User: The target is a secretion system C-terminal sorting domain-containing protein from unclassified Bacteroidota.

Target sequence: MTDPCFNYTGVEENVSGTEDFSIFPNPTNGIFLIKSNNGINEIKIYNVLGEKIYKIKDCKQMKSIEINLSYYPKGVYFVKINDNNKIYTQKILIK

Starting nanobody, numbered sequentially along the chain: QVQLVESGGGSVQPGGSLRLSCVVSGYNMDDYVNGWFRQVPGKGLEWVSGIVASFDETYYADSVKGRFTISQDNAKNTVYLQMNSLKPEDTAMYYCAAFGFDSETGEFPWYWGKGTQVTVSS

Backbone model:
Amino acid sequence: MTDPCFNYTGVEENVSGTEDFSIFPNPTNGIFLIKSNNGINEIKIYNVLGEKIYKIKDCKQMKSIEINLSYYPKGVYFVKINDNNKIYTQKILIK
Amino acid sequence: QVQLVESGGGSVQPGGSLRLSCVVSGYNMDDYVNGWFRQVPGKGLEWVSGIVASFDETYYADSVKGRFTISQDNAKNTVYLQMNSLKPEDTAMYYCAAFGFDSETGEFPWYWGKGTQVTVSS
């Protein structure tokens, strides 16, 4: 089993809206894609108890990363994304 | 400035009911998980219940599931905990809490109330 960052295929697509990041689908079955125009450095994911349940180390120059949390309990999670310049957050629902 | 103010605690006999209220200000309730923790003297802090109203999701510790109900009223800036079928082991200081993203610091802070005492005894 390799680091999730090593399993990604880069996707050169701009995210929509005013943010440099997007996460979809939301709600999700536990599999979702994180897209970033500036690249993704670090991802941290917290449950509703504020516990960090998932962390992905430096994914240099990756603009699209697929996350699989399908084995985690259903519910709301908070995703924190760092691109070395800014921090972005989004709630996701795993149903 | 974030404030969480609990009320509704008190004394009740086993099998009784109480409704706790937490009036909040200084943050958007829909951006946070709002919830309740409790602490029995001599024990650590125990999570009781949480709500993420924007997704219509509620969560309960196994020890209270089926007996307690959490709800949120955004118009009143209030989180409620309806506690039914109370047991002596539910005796504790109950704290309202909120967890979410602070855009100013980039952190996921916790905000806490001062607590309200619930005592269940015959």
């Amino acid at each position: 089993m390799t680091d999730p960052c090593f399993n990604y295929t880069g996707v050169e697509e701009n995210v929509s809206g005013t943010e440099d990041f997007s996460i979809f689908p939301n709600p999700t079955n536990g599999i979702f894609l994180i897209k970033s125009n500036n690249g993704i450095n670090e991802i941290k994911i917290y449950n509703v108890l504020g516990e960090k349940i998932y962390k992905i180390k430096d994914c240099k120059q990756m603009k699209s990363i697929e996350i699989n949390l399908s084995y985690y309990p259903k519910g709301v999670y908070f995703v924190k994304i760092n691109d070395n310049n800014k921090i972005y957050t989004q709630k996701i629902l795993i149903k | 400035q974030v404030q969480l103010v609990e009320s509704g605690g008190g004394s009740v006999q086993p099998g009784g009911s109480l409704r706790l209220s937490c009036v909040v200000s200084g943050y958007n309730m829909d951006d946070y998980v709002n919830g309740w923790f409790r602490q029995v003297p001599g024990k650590g802090l125990e999570w009781v219940s949480g709500i993420v109203a924007s997704f219509d999701e509620t969560y309960y510790a196994d020890s209270v599931k089926g007996r307690f109900t959490i709800s949120q009223d955004n118009a009143k800036n209030t989180v409620y905990l309806q506690m039914n079928s109370l047991k002596p082991e539910d005796t504790a200081m109950y704290y309202c809490a909120a967890f979410g993203f602070d855009s100013e610091t980039g952190e996921f802070p916790w905000y806490w109330g001062k607590g309200t005492q619930v005592t269940v005894s015959s």

All structures and outcomes here come from computational prediction, not measurement.

The first mutant is p.Ser54Glu, in CDR2, where the binder's serine hydrogen-bonds to the target's Lys91. How does it compare with the start?

Model: It ranks better and becomes the working design. Glu54 lies against Lys91 and forms a salt bridge with it, as does the binder's Asp31. A negative charge probably suits the positive lysine better than a neutral hydroxyl does.

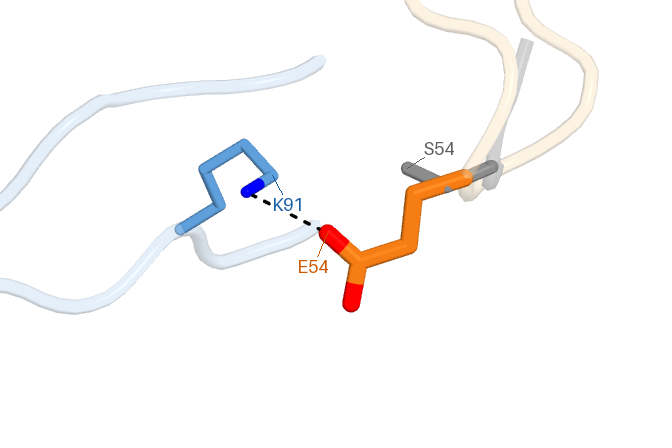
The p.Ser54Glu site with target Lys91, showing the old side chain in gray, the new one in orange and the target in blue. Only one of the repeated predictions is pictured each time, with dashes for its possible hydrogen bonds; a bond that most other predictions lack is treated as absent in the text.

User: In CDR3, Phe101 rests on the target's Ile87 and Thr89. What does p.Phe101Leu do?

Model: Predicted binding is much weaker, so Phe101 stays. Leucine touches Thr89 but not Ile87. The binder's Phe99 also loses target Tyr46, and the salt bridges from Asp31 to target Lys91 and from Glu107 to target Lys80 disappear. In this setting, the smaller side chain seems to support the loop less well.

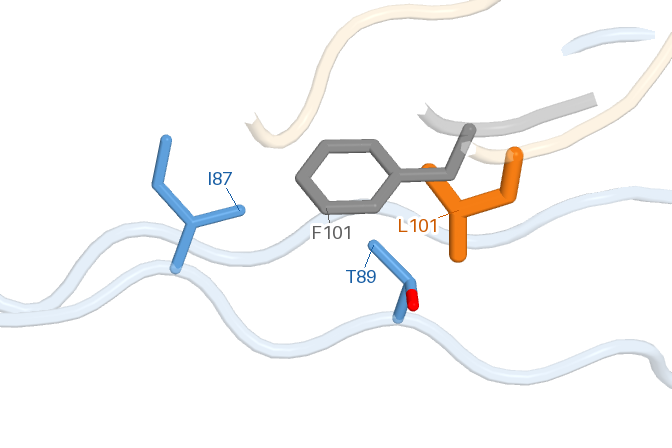
The p.Phe101Leu site with target Ile87 and Thr89.

User: What about p.Val33Thr + p.Tyr59Trp + p.Phe99Val? Val33 in CDR1 contacts the target's Val48 and Phe78. Tyr59 in CDR2 touches target Val48 and Gly75 and hydrogen-bonds to the Val76 backbone, while Phe99 in CDR3 meets target Tyr46, Gly50 and Phe78.

Model: The calculation strongly disfavors this mutant, and it is dropped. Its placement on the target is too uncertain to describe contacts. Adding polarity at 33, adding bulk at 59 or removing the ring at 99 could each disturb a largely hydrophobic fit, but their effects cannot be separated.

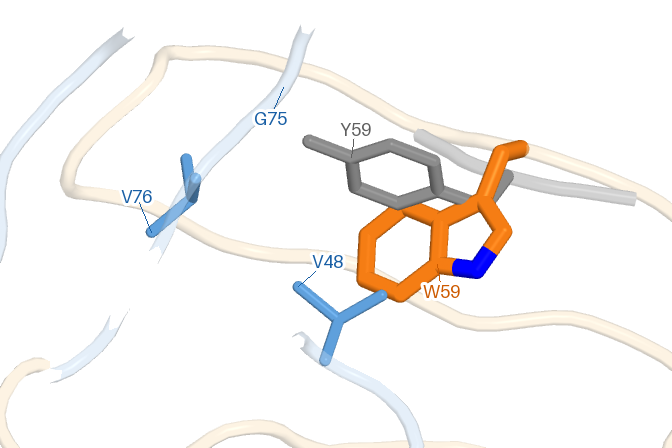
The p.Tyr59Trp site with target Val48, Gly75 and Val76, with the mutant laid onto the earlier design's pose.

User: Pro109 in CDR3 has no lasting contact with the target. How does p.Pro109Glu fare?

Model: It ranks far better and is now the working design, together with Glu54. Glu109 makes no consistent contact either. Elsewhere, the binder's Phe101 gains target Lys80, and Asp31 loses its salt bridge to target Lys91. These shifts do not readily explain so large a gain. Removing proline's backbone constraint may let the loop settle differently, or the added charge may help.

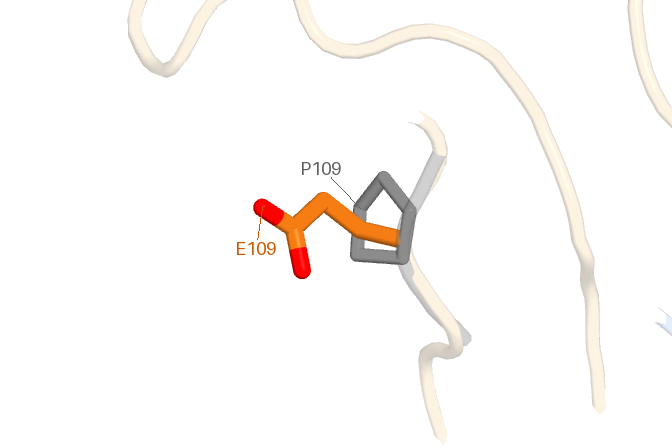
The p.Pro109Glu site, with no target residue close enough to be drawn.

User: Next is p.Glu54Asp + p.Phe99Trp + p.Phe101Leu. Glu54 pairs with the target's Lys91, Phe99 now touches target Tyr46 and Gly50, and Phe101 meets target Lys80, Ile87 and Thr89. What happens?

Model: This combination ranks worse and is not kept. Asp54 retains the salt bridge but no longer lies along Lys91. Trp99 hydrogen-bonds to the target's Val48 backbone and touches Leu49, while Leu101 contacts target Tyr46, Phe78, Lys80 and Thr89. The binder's Phe108 trades target Lys80 and Thr89 for Gly50, and Glu107 loses its bridge to Lys80. The shorter acid or the rearranged CDR3 contacts could be responsible.

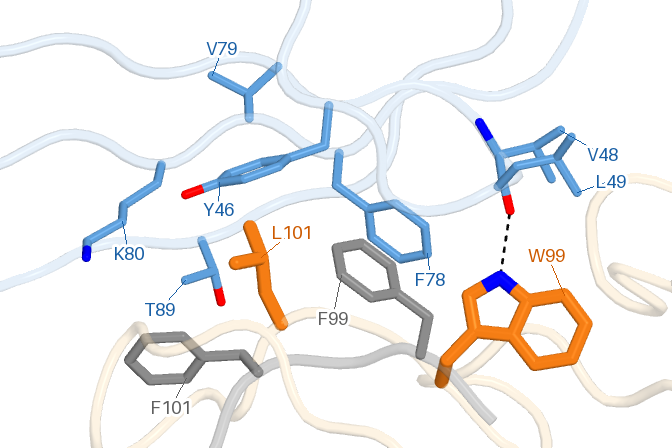
The p.Phe99Trp and p.Phe101Leu sites with target residues including Tyr46, Val48, Leu49, Phe78, Lys80 and Thr89.

User: And p.Phe101Leu alone, now that Glu109 is present? The ring it replaces touches the target's Lys80, Ile87 and Thr89.

Model: Predicted binding is weaker, and the working design is unchanged. Of those partners leucine keeps only Thr89, which the binder's Phe108 stops touching. With its present neighbors, leucine apparently covers this surface less well than phenylalanine.

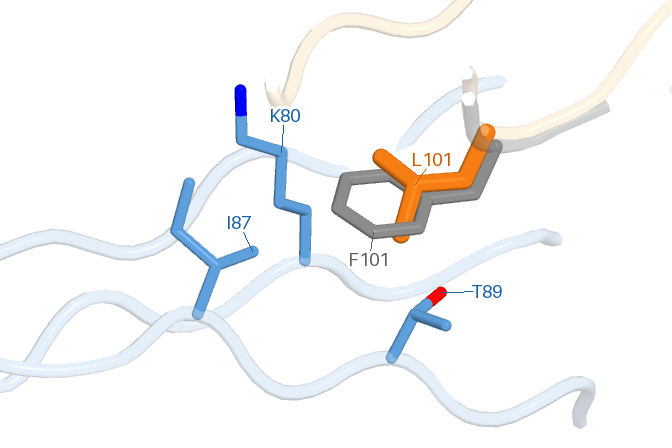
The p.Phe101Leu site with target Lys80, Ile87 and Thr89.

User: Tyr59 sits against the target's Val48 and Gly75 and hydrogen-bonds to the Val76 backbone. What is the result of p.Tyr59Phe?

Model: The calculation disfavors it, so tyrosine remains. Phe59 touches target Val48 and Val76, but the hydrogen bond and the Gly75 contact are gone. Since the mutation removes only a hydroxyl, that bond probably helps hold the ring in place.

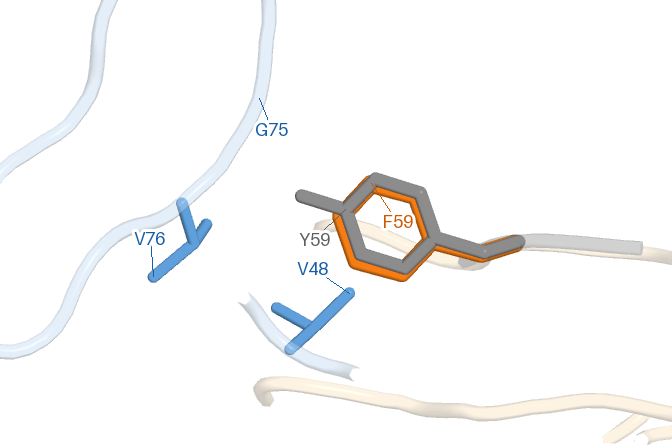
The p.Tyr59Phe site with target Val48, Gly75 and Val76.

User: How about p.Glu54Lys, replacing the glutamate that forms a salt bridge with the target's Lys91?

Model: That ranks far worse, and Glu54 is retained. Lys54 puts a positive charge beside Lys91, and the binder's Val52 loses contact with that target residue. Asp31 regains its bridge to Lys91, but this seems insufficient to offset the likely repulsion.

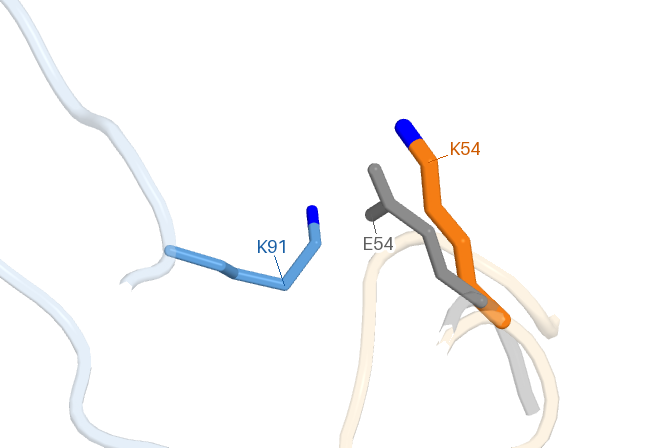
The p.Glu54Lys site with target Lys91.

User: Asp31 in CDR1 only grazes the target's Phe78 and Lys91. What comes of p.Asp31Pro?

Model: Predicted binding is far weaker, so aspartate stays. Pro31 makes no persistent target contact. The binder's Asp30 loses its backbone hydrogen bond to target Lys91, and Val33 loses target Val48, while Tyr32 picks up target Phe78, Thr89 and Lys91. Proline restricts the backbone and lacks an amide hydrogen, so it may reshape CDR1, besides removing an acid near the lysine.

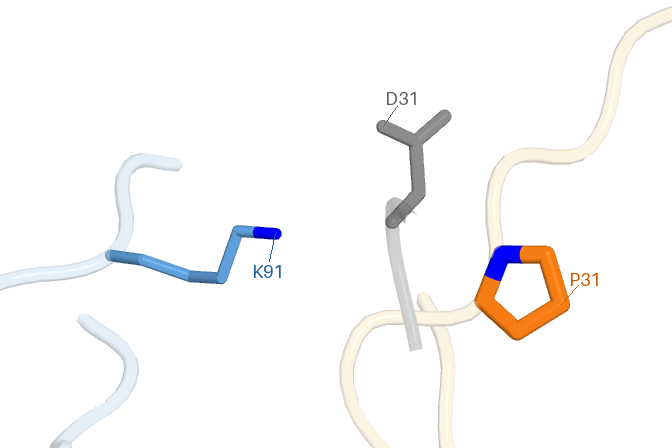
The p.Asp31Pro site with target Lys91.

User: In CDR2, Phe55 lies against the target's Val76, Lys91 and Leu93. How does p.Phe55Tyr compare?

Model: It ranks about the same, and the working design keeps phenylalanine. Tyr55 preserves those contacts and adds hydrogen bonds to target Asn26 and the Lys91 backbone. They may merely repay the cost of taking polar groups out of water.

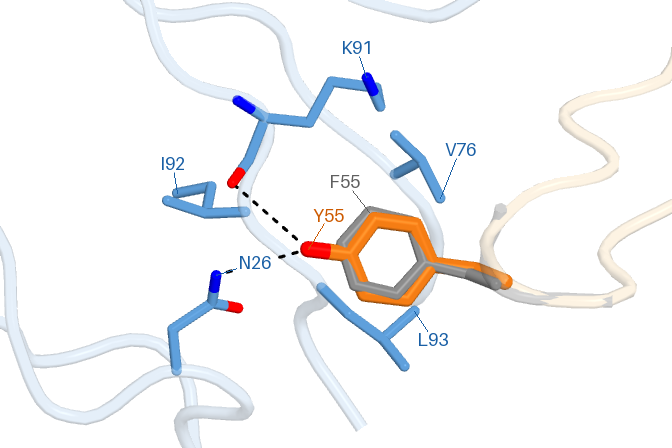
The p.Phe55Tyr site with target Asn26, Val76, Lys91, Ile92 and Leu93.

User: Consider p.Phe99Trp + p.Gly100Asn + p.Phe101Leu. Phe99 touches the target's Tyr46 and Gly50, Gly100 has no regular partner, and Phe101 touches target Lys80, Ile87 and Thr89. How does this mutant rank?

Model: It is favored by the calculation, and all three mutations join the working design. Trp99 hydrogen-bonds to the target's Val48 backbone, Asn100 brushes target Phe78 and Lys91, and Leu101 contacts target Tyr46, Phe78, Lys80 and Thr89. The binder's Phe55 gains target Asn26 and Ile92, and the backbone hydrogen bond to target Lys91 passes from Asp30 to Asp31. Glu54 keeps its salt bridge with less packing, while Glu107 loses its own.

Leu101 alone ranks worse, so its new neighbors probably help it fit. The earlier mutant with Trp99 and Leu101 differs at both 54 and 100, so the gain cannot be assigned to Asn100 alone.

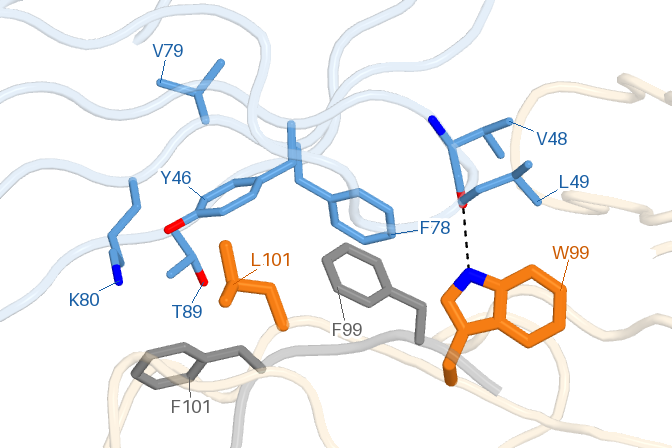
The p.Phe99Trp and p.Phe101Leu sites with target residues including Tyr46, Val48, Phe78, Lys80 and Thr89.

User: Phe108 in CDR3 now rests on the target's Tyr46, Gly50 and Phe78. What does p.Phe108Tyr do?

Model: The mutant ranks much worse and is set aside. Tyr108 has the same partners, though the binder's Val52 loses target Lys91 and Phe55 loses target Asn26. The local contacts do not explain the drop. Possibly the hydroxyl is poorly accommodated and shifts the binder.

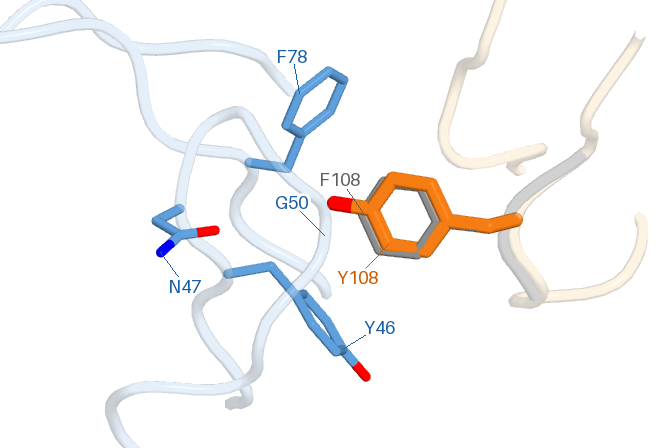
The p.Phe108Tyr site with target Tyr46, Asn47, Gly50 and Phe78.

User: Gly106, in the same loop, makes a backbone hydrogen bond to the target's Lys80. What about p.Gly106Leu?

Model: It is heavily disfavored by the calculation, so glycine stays. Leu106 keeps the bond and reaches target Ile87, and the binder's Asn100 gains a hydrogen bond to target Lys91. However, Val52 and Phe55 again lose their respective contacts with Lys91 and Asn26. The loop may need a backbone shape that glycine adopts more easily than leucine.

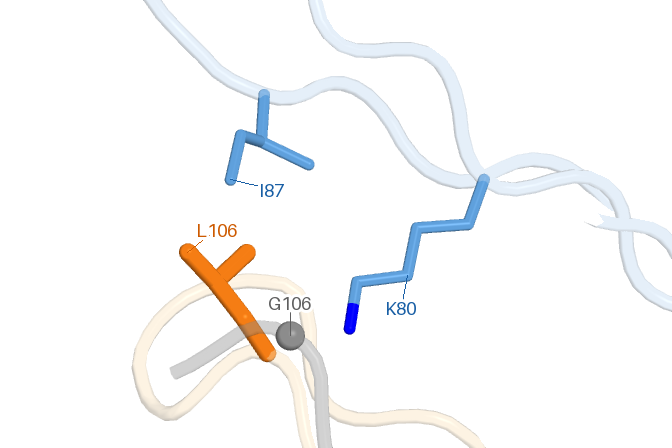
The p.Gly106Leu site with target Lys80 and Ile87.

User: What follows from p.Glu54Ser + p.Trp99Phe + p.Asn100Gly? Glu54 pairs with the target's Lys91, Trp99 bonds to the target's Val48 backbone, and Asn100 lightly touches target Phe78 and Lys91.

Model: Predicted binding is much weaker, and the reversions are not adopted. Ser54 hydrogen-bonds to Lys91, Phe99 returns to target Tyr46 and Gly50, and Gly100 has no stable contact. The binder's Leu101 loses Tyr46, although Glu107 and Phe108 regain target Lys80. This fits both a preference for glutamate at 54 and leucine's reliance on its neighbors, without separating them.

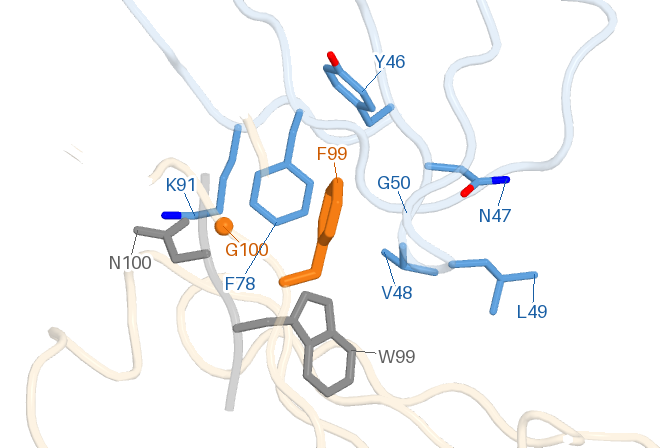
The p.Trp99Phe and p.Asn100Gly sites with target residues including Tyr46, Val48, Gly50, Phe78 and Lys91.

User: Take p.Glu57Trp + p.Leu101Trp + p.Phe108Trp. Glu57 in CDR2 touches the target's Val76 and Leu93. Leu101 meets target Tyr46, Phe78, Lys80 and Thr89, and Phe108 meets target Tyr46, Gly50 and Phe78. How does it do?

Model: It ranks far worse, leaving the working design as it is. No reliable binding arrangement emerges, so the new contacts are unknown. Positions 101 and 108 share target partners, and tryptophans at both might crowd each other, but the change at 57 could also matter.

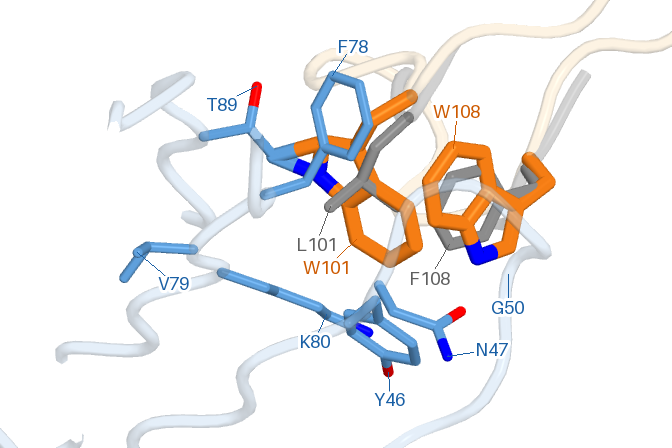
The p.Leu101Trp and p.Phe108Trp sites with target residues including Tyr46, Gly50, Phe78, Lys80 and Thr89.

User: And p.Phe55Tyr + p.Asn100Glu + p.Phe108Ile? Phe55 contacts the target's Asn26, Val76, Lys91, Ile92 and Leu93. Asn100 skims target Phe78 and Lys91, and Phe108 lies on target Tyr46, Gly50 and Phe78.

Model: The calculation strongly disfavors it, and it is not carried forward. Tyr55 again hydrogen-bonds to Asn26 and the Lys91 backbone but loses Ile92. Glu100 forms a salt bridge with Lys91, and Ile108 keeps the partners of the phenylalanine. The contacts give no clear explanation. Because Tyr55 alone makes little difference in an earlier design, suspicion falls on crowding acids around Lys91 or losing the ring at 108.

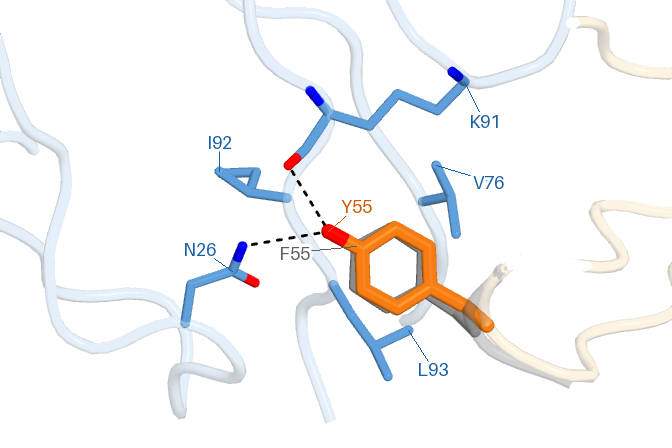
The p.Phe55Tyr site with target Asn26, Val76, Lys91, Ile92 and Leu93.

User: Which design is best overall, and what does this target want from a binder?

Model: The best is the working design, p.Ser54Glu + p.Phe99Trp + p.Gly100Asn + p.Phe101Leu + p.Pro109Glu. It ranks far better than the start, and its interface is predicted with confidence.

Final sequence: QVQLVESGGGSVQPGGSLRLSCVVSGYNMDDYVNGWFRQVPGKGLEWVSGIVAEFDETYYADSVKGRFTISQDNAKNTVYLQMNSLKPEDTAMYYCAAWNLDSETGEFEWYWGKGTQVTVSS

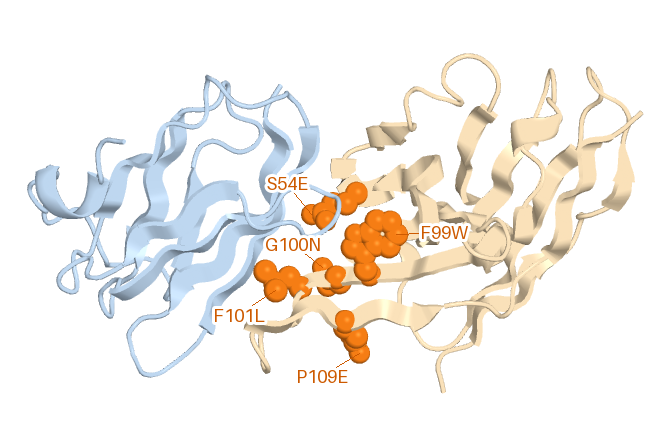
The whole final complex, with the target in pale blue, the binder in pale orange and side chains that differ from the start as orange spheres.

The predictions favor a binder that covers the target's hydrophobic strand surface and adjoining loop while pairing with its lysines. In CDR2, that means glutamate at 54 for target Lys91, an aromatic ring at 55 against target Val76 and Leu93, and tyrosine at 59 for its bond to the target's Val76 backbone. The binder's Val33, Trp47, Val52 and Glu57 add packing, though none is tested alone.

In CDR3, the predictions favor Trp99, Asn100 and Leu101 as a set, with phenylalanine at 108 against target Tyr46 and Phe78. They also favor glycine at 106, whose backbone bonds to target Lys80, and glutamate over proline at 109, despite its lack of direct contact.

They argue against a positive charge at 54, proline at 31, leucine at 106, tyrosine at 108, and leucine at 101 without its accompanying mutations. Extra hydrogen bonds or salt bridges do not guarantee stronger predicted binding, and appear to help most when the surrounding loops still fit.